# Reading a minibinder's interface with a Dyadobacter DUF4332 protein

An arginine wedged in sequence between a proline and a phenylalanine is the landmark of this site on the target, a DUF4332 domain-containing protein from Dyadobacter. All structures and binding effects described here were computed rather than measured.

Target sequence: MTYNTNQPIATSATRTVYPTTSPNTEPDNLKLIDGIGPKIEELFNKEGIYTYEQLAEASVIRMAGILKKAGPRFQIQNPSSWPKQAAFARDHKWEELAQLKLSLMAGKV

Starting binder, 94 residues: DNYIIDKILKMSKSEMLDFLKTILKALDEMINDDDEDVDFDLVDETMENMEKYFKVLMNGLGGSKKYEKRYERKKKAVEKKMREKRKRKALRAQ

This is the structural model for those sequences.
């Protein structure tokens, strides 16, 4: 009995896998930030802001510039509280975030 | 703690006029927005902030009955659109 072992070589094609994504760079749900809806989230994602850390580190001037470029409805939005909210979300300080949101809602009633 | 108000207070009168026109255009965009999936709390906050901006602009520009009437007309149109959207959302929830 002749057995011809003509086994295919294990896949020699090397996929180039660049580990360019880490847990720190995966998108966050920016809509958890009061004032950020789906349209602003999409806008900020296009500008390279995907995560709570990136949003927490973004300057108000940079964010205002992004909003101004996007048109009138965005230009009138106030980004002043977004970095602080994002910092709480980044750090999983959910009670502090909830208190901040309550303060923002009630502070000028 | 309102970046927009702080910016308005530093504007020239020409810049204030441009921003006033931006507010009126933003109201027009809200009037013409057919999207039924609306965050009503965000809309209410936005309208409240635009009211603050408009008041600061009118003070800096010395007032104008023309612009006050235009703003009030557009504000009421947005409010009417939002009431109609709230009503349709409530009916869909039945």
């Amino acid at each position: 009995m002749t057995y011809n072992t003509n086994q295919p070589i294990a896949t020699s094609a090397t996929r180039t896998v660049y580990p360019t994504t880490s847990p720190n760079t995966e998108p966050d749900n920016l809509k958890l930030i009061d004032g950020i809806g789906p349209k602003i989230e999409e806008l900020f994602n296009k500008e390279g802001i995907y995560t709570y850390e990136q949003l927490a580190e973004a300057s108000v001037i940079r964010m205002a510039g992004i909003l101004k470029k996007a048109g009138p409805r965005f230009q009138i939005q106030n980004p002043s509280s977004w970095p602080k909210q994002a910092a709480f979300a980044r750090d999983h300080k959910w009670e502090e975030l909830a208190q901040l949101k309550l303060s923002l809602m009630a502070g000028k009633v | 703690d309102n970046y927009i108000i702080d910016k308005i207070l530093k504007m020239s009168k020409s810049e204030m006029l441009d921003f006033l026109k931006t507010i009126l255009k933003a109201l027009d965009e809200m009037i013409n927005d057919d999207d039924e999936d609306v965050d009503f709390d965000l809309v209410d906050e936005t309208m409240e902030n635009m009211e603050k901006y408009f008041k600061v602009l009118m003070n800096g520009l010395g007032g104008s009955k023309k612009y006050e009437k235009r703003y009030e007309r557009k504000k009421k149109a947005v409010e009417k659109k939002m009431r109609e959207k709230r009503k349709r959302k409530a009916l869909r929830a039945q």

Initially, the binder's second helix lay across target Pro72 and Arg73, its third helix covered target Ile76, and its first helix placed Tyr3 against target Val60 and Ala64. Each candidate made one change to the template, meaning the best design so far.

## Asparagine 2 to glutamine

The predicted takeaway for asparagine 2 to glutamine was that binding deteriorated sharply. In the binder's N-terminal loop, Asn2 had grazed target Asn78 and Ser80, whereas glutamine found no steady partner. Neighboring Tyr3 lost its contact with target Ala64 and its backbone hydrogen bond to Ser80, suggesting that the longer side chain unsettled the terminus.

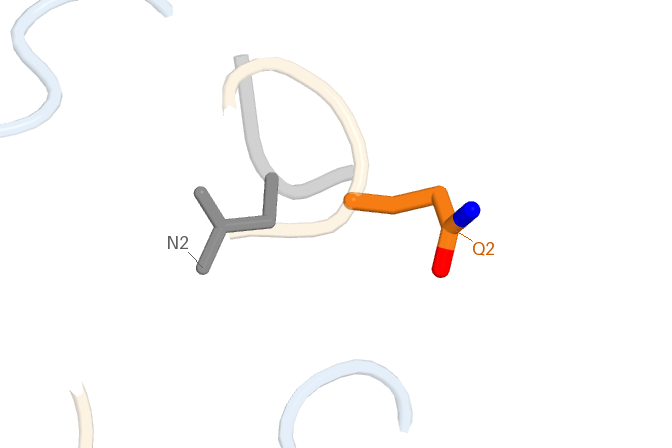
Asparagine 2 to glutamine, with the old side chain gray and the new orange; target residues, otherwise blue, are too distant to appear. In every panel, a dashed line is a polar contact in that particular model; only those that persist from model to model count as bonds in the text.

## Methionine 30 to phenylalanine

When methionine 30 was changed to phenylalanine, predicted binding went up. Both side chains rested against target Arg73 from the second helix, but a flat aromatic ring may suit arginine's positively charged end better than a flexible thioether does. Binder Lys7 also no longer sat near the like-charged target Lys68. Phe30 entered the template.

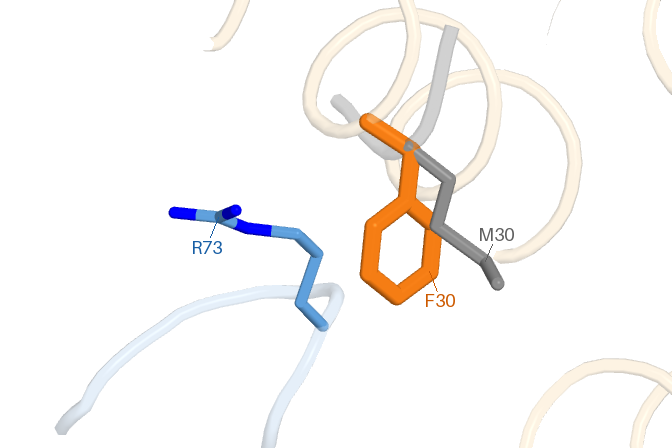
Methionine 30 to phenylalanine, beside target Arg73.

## Aspartate 35 to tyrosine

Compared with the template, aspartate 35 to tyrosine produced looser predicted binding. This loop aspartate had formed a salt bridge with target Lys39, which neutral tyrosine replaced with nothing lasting. That probably mattered, although binder Tyr53 also lost its hydrogen bond to the target Ile76 backbone.

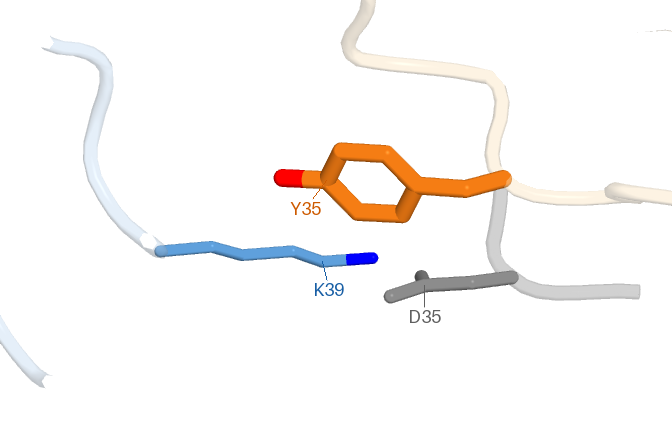
Aspartate 35 to tyrosine, with target Lys39.

## Phenylalanine 19 to tyrosine

For phenylalanine 19 to tyrosine, the takeaway was that modelled binding held steady. The second-helix ring traded contact with target Gln75 for contact with Ile76, apparently an even exchange. The template kept phenylalanine.

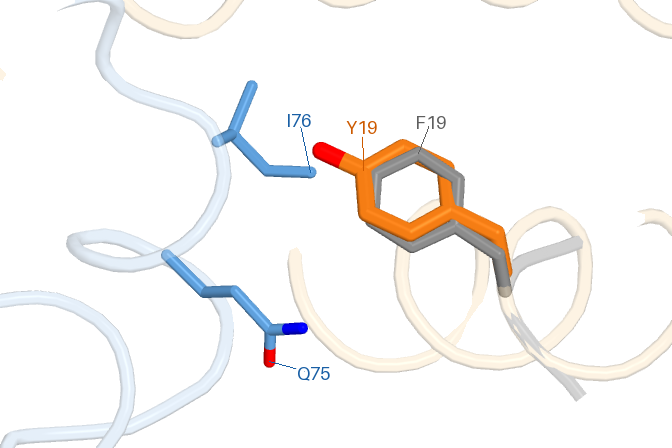
Phenylalanine 19 to tyrosine, near target Gln75 and Ile76.

## Glutamate 48 to aspartate

With glutamate 48 changed to aspartate, predicted binding stayed flat. Glu48 had reached from the third helix to target Lys108. The shorter acid made no steady contact, so that reach seemed to be worth little. Glu48 stayed.

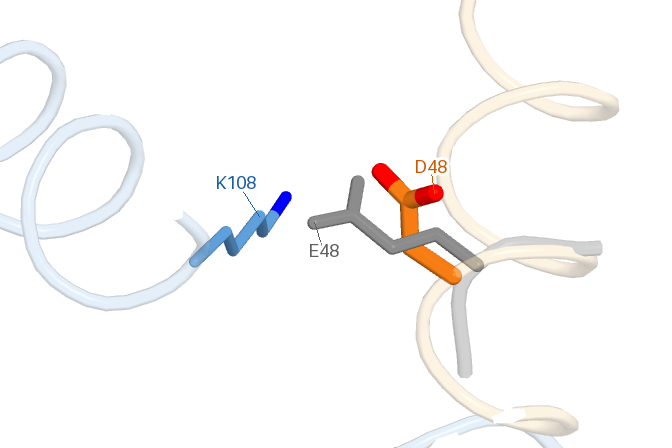
Glutamate 48 to aspartate, with target Lys108.

## Tyrosine 53 to isoleucine

Tyrosine 53 to isoleucine gave looser computed binding than the template. From the third helix, tyrosine had both leaned on target Ile76 and hydrogen-bonded to its backbone. Isoleucine, shorter and without a hydroxyl, only brushed that residue, so hydrophobicity alone appeared insufficient.

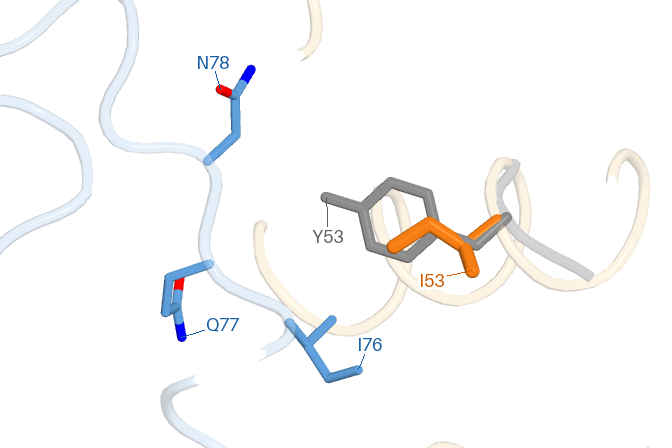
Tyrosine 53 to isoleucine, with target Ile76, Gln77 and Asn78.

## Asparagine 2 to aspartate

The prediction for asparagine 2 to aspartate was that binding deteriorated. The template's Asn2 sat against target Asn78, but aspartate scarcely reached it, and binder Tyr3 lost its backbone hydrogen bonds to target Asn78 and Ser80. Taken with glutamine, this suggested that both the length and the neutral amide of asparagine helped seat the terminus.

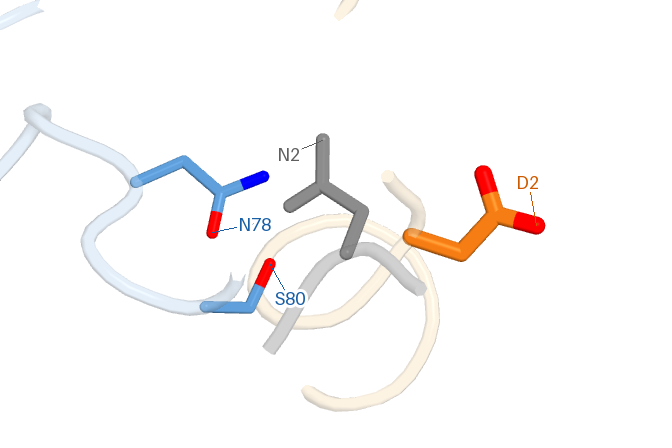
Asparagine 2 to aspartate, near target Asn78 and Ser80.

## Glutamate 45 to serine

Once glutamate 45 became serine, predicted binding went up. The third-helix glutamate had only skimmed target Gly35, while serine hydrogen-bonded to target Gln77. Binder Asp39 also settled against target Lys39 and bonded to its backbone, and binder Phe19 met target Ile76. A small polar side chain plausibly allowed a closer fit. Ser45 joined Phe30 in the template.

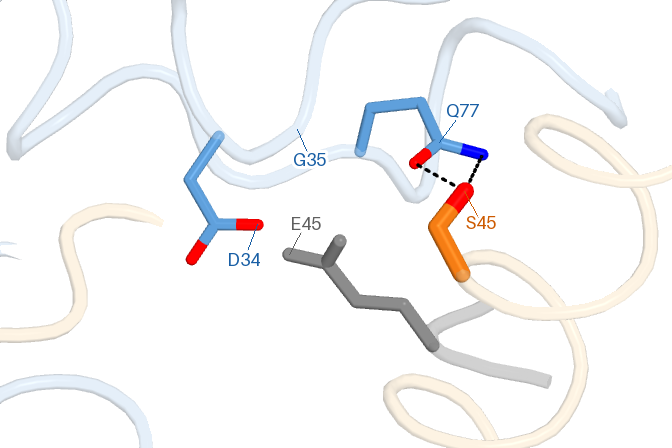
Glutamate 45 to serine, with target Asp34, Gly35 and Gln77.

## Alanine 26 to serine

Relative to the template, alanine 26 to serine produced looser modelled binding. Both residues nestled against target Pro72 and Arg73 from the second helix, so the contacts did not explain the loss. Burying a hydroxyl without a partner was one possible cost.

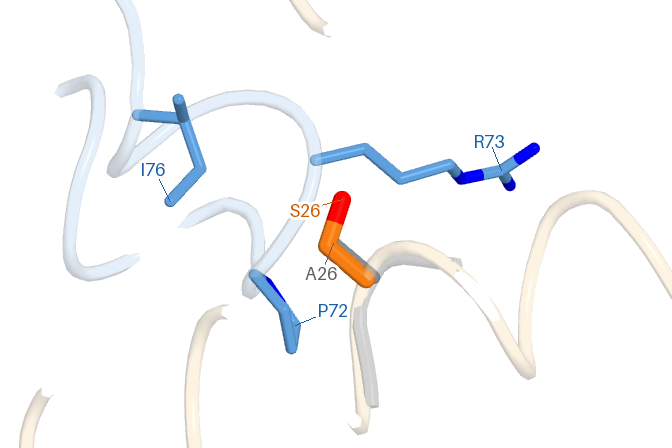
Alanine 26 to serine, with target Pro72, Arg73 and Ile76.

## Leucine 42 to tyrosine

The takeaway for leucine 42 to tyrosine was a steep fall in predicted binding. This third-helix leucine had fitted among target Lys39, Ile40, Phe74 and Gln77. Tyrosine retained only Ile40 and Gln77, and the hydrogen bonds from binder Asp39 and Ser45 disappeared. The ring probably fitted this largely greasy hollow poorly and displaced its neighbors.

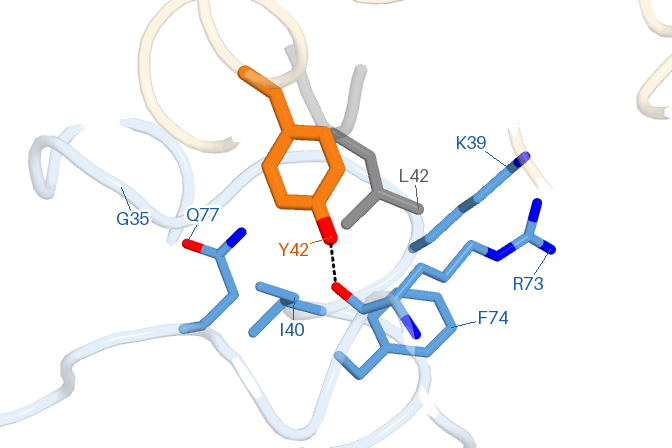
Leucine 42 to tyrosine, with target residues including Lys39, Ile40, Phe74 and Gln77.

## Phenylalanine 30 to tyrosine

When phenylalanine 30 was changed to tyrosine, computed binding went down. The ring still met target Arg73, but binder Asp39 let go of target Lys39, and binder Leu42 left target Ile40. A new salt bridge from binder Asp33 to target Lys39 did not compensate. The added hydroxyl may have nudged the nearby interface out of place.

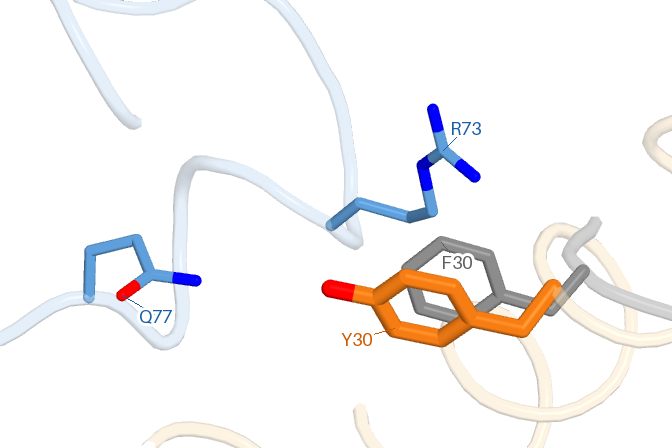
Phenylalanine 30 to tyrosine, beside target Arg73 and Gln77.

## Lysine 52 to isoleucine

Against the template, lysine 52 to isoleucine produced equivalent predicted binding. The third-helix lysine had hardly touched target Lys108, and isoleucine had no steady partner, consistent with a peripheral position. Lys52 remained.

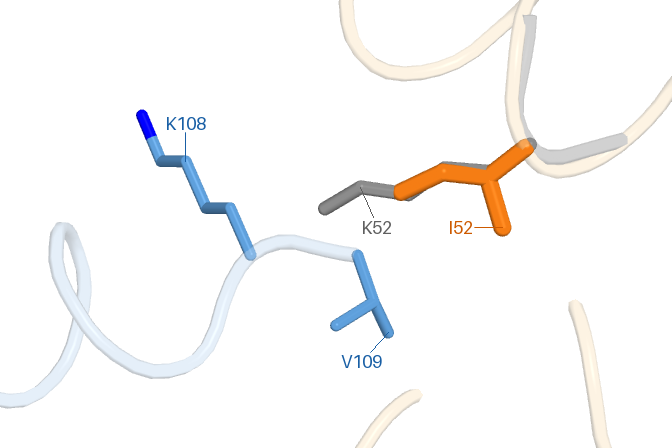
Lysine 52 to isoleucine, near target Lys108 and Val109.

## Glutamate 48 to serine

The modelled result for glutamate 48 to serine was that binding held steady. In this template Glu48 formed a salt bridge with target Lys108, which serine merely grazed. Binder Thr46 gained a hydrogen bond to the target Arg73 backbone, but the earlier aspartate result also suggested that the link to Lys108 was dispensable. The change was not kept.

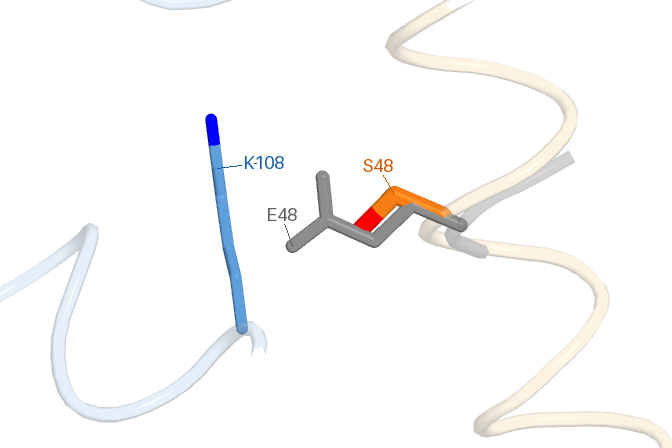
Glutamate 48 to serine, with target Lys108.

## Threonine 46 to serine

With threonine 46 changed to serine, predicted binding went up. This third-helix position kept its hydrogen bond to target Gln77 but gave up contact with Ile76, as did binder Phe19. Lost contacts did not explain a gain, though dropping threonine's methyl may have eased crowding. Ser46 was carried into the template.

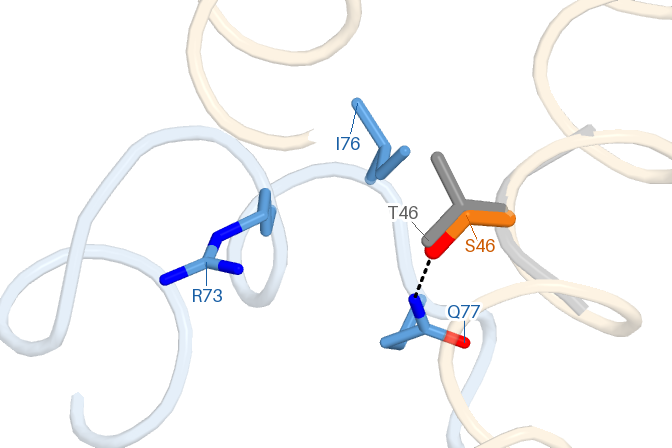
Threonine 46 to serine, with target Arg73, Ile76 and Gln77.

## Tyrosine 3 to alanine

Tyrosine 3 to alanine produced looser predicted binding than the template. Tyrosine had covered target Val60 and Ala64 while its backbone hydrogen-bonded to target Asn78 and Ser80. Alanine kept only glancing contact with the latter pair, and binder Asn2 slipped off Asn78. The ring apparently held the backbone in bonding position.

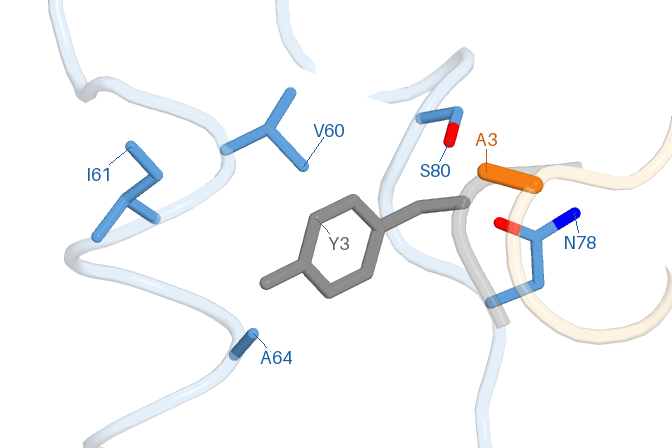
Tyrosine 3 to alanine, with target Val60, Ile61, Ala64, Asn78 and Ser80.

## Aspartate 1 to glutamine

For aspartate 1 to glutamine, the computed takeaway was that binding held steady. The binder's first residue lost a backbone hydrogen bond to target Asn78 and only brushed Asn78 and Ser80. Chain ends are often mobile, which may have made that bond cheap to lose. Asp1 stayed.

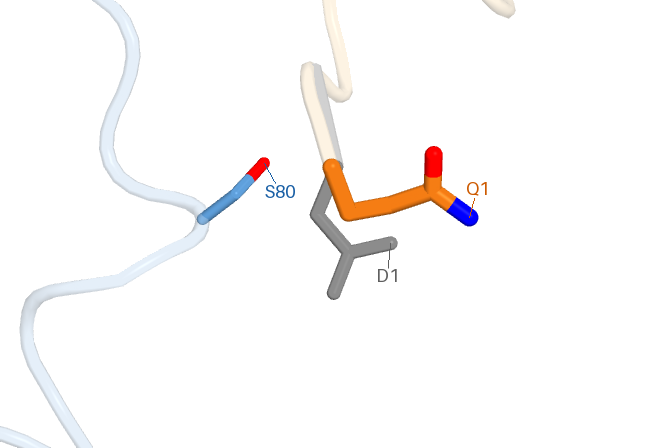
Aspartate 1 to glutamine, near target Ser80.

## Leucine 42 to lysine

When leucine 42 became lysine, predicted binding went down sharply. Leucine's snug fit among target Lys39, Ile40, Phe74 and Gln77 gave way to faint contacts with Gly35, Gly37, Ile40 and Gln77. Binder Asp39 and Asp41 lost their holds too. Charge is costly to bury, and the tyrosine and lysine results together pointed to a hollow suited to a compact, nonpolar side chain.

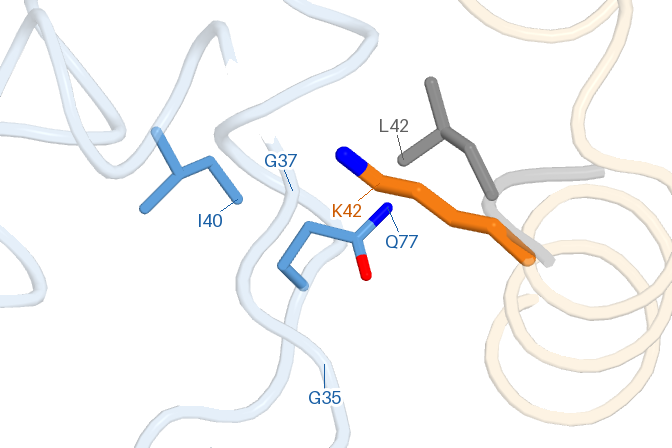
Leucine 42 to lysine, with target Gly35, Gly37, Ile40 and Gln77.

## Tyrosine 3 to threonine

Compared with the template, tyrosine 3 to threonine gave looser modelled binding. Like alanine, threonine lost the contacts with target Val60 and Ala64 and the backbone bonds to Asn78 and Ser80. Binder Ile4 replaced Asn2 against target Asn78, but a small hydroxyl-bearing residue seemed no substitute for the ring.

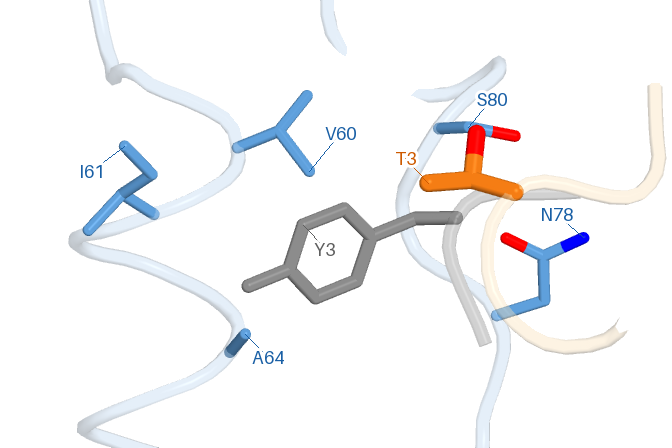
Tyrosine 3 to threonine, with target Val60, Ile61, Ala64, Asn78 and Ser80.

## What the predictions favored

The best design combined methionine 30 to phenylalanine, glutamate 45 to serine and threonine 46 to serine. Its interface was confidently modelled, and its predicted binding was far better than the starting binder's.

Final sequence: DNYIIDKILKMSKSEMLDFLKTILKALDEFINDDDEDVDFDLVDSSMENMEKYFKVLMNGLGGSKKYEKRYERKKKAVEKKMREKRKRKALRAQ

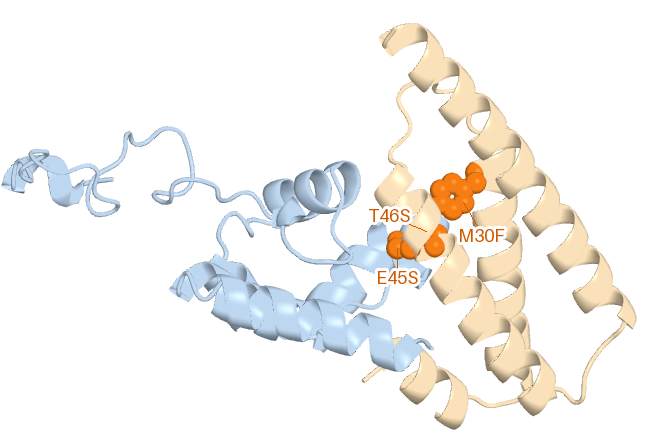
The final complex, with the target pale blue, the binder pale orange and the changed side chains as orange spheres.

The predictions favored leucine at binder position 42, against target Ile40 and Phe74, and small hydroxyl-bearing residues at 45 and 46 to bond with target Gln77. Around target Arg73, they favored phenylalanine at 30 and alanine at 26, with binder Glu29 and Asp33 supplying salt bridges that went untested. Binder Tyr53 suited target Ile76, while Asn2 and Tyr3 appeared to secure the terminus along target Val60, Ala64, Asn78 and Ser80.

Binder positions 1, 19, 48 and 52 tolerated the changes tried. The predictions argued against an added hydroxyl at 26 or 30, glutamine or aspartate at 2, tyrosine in place of the acid at 35, and smaller residues at 3 or 53, and they weighed heavily against bulk or charge at 42.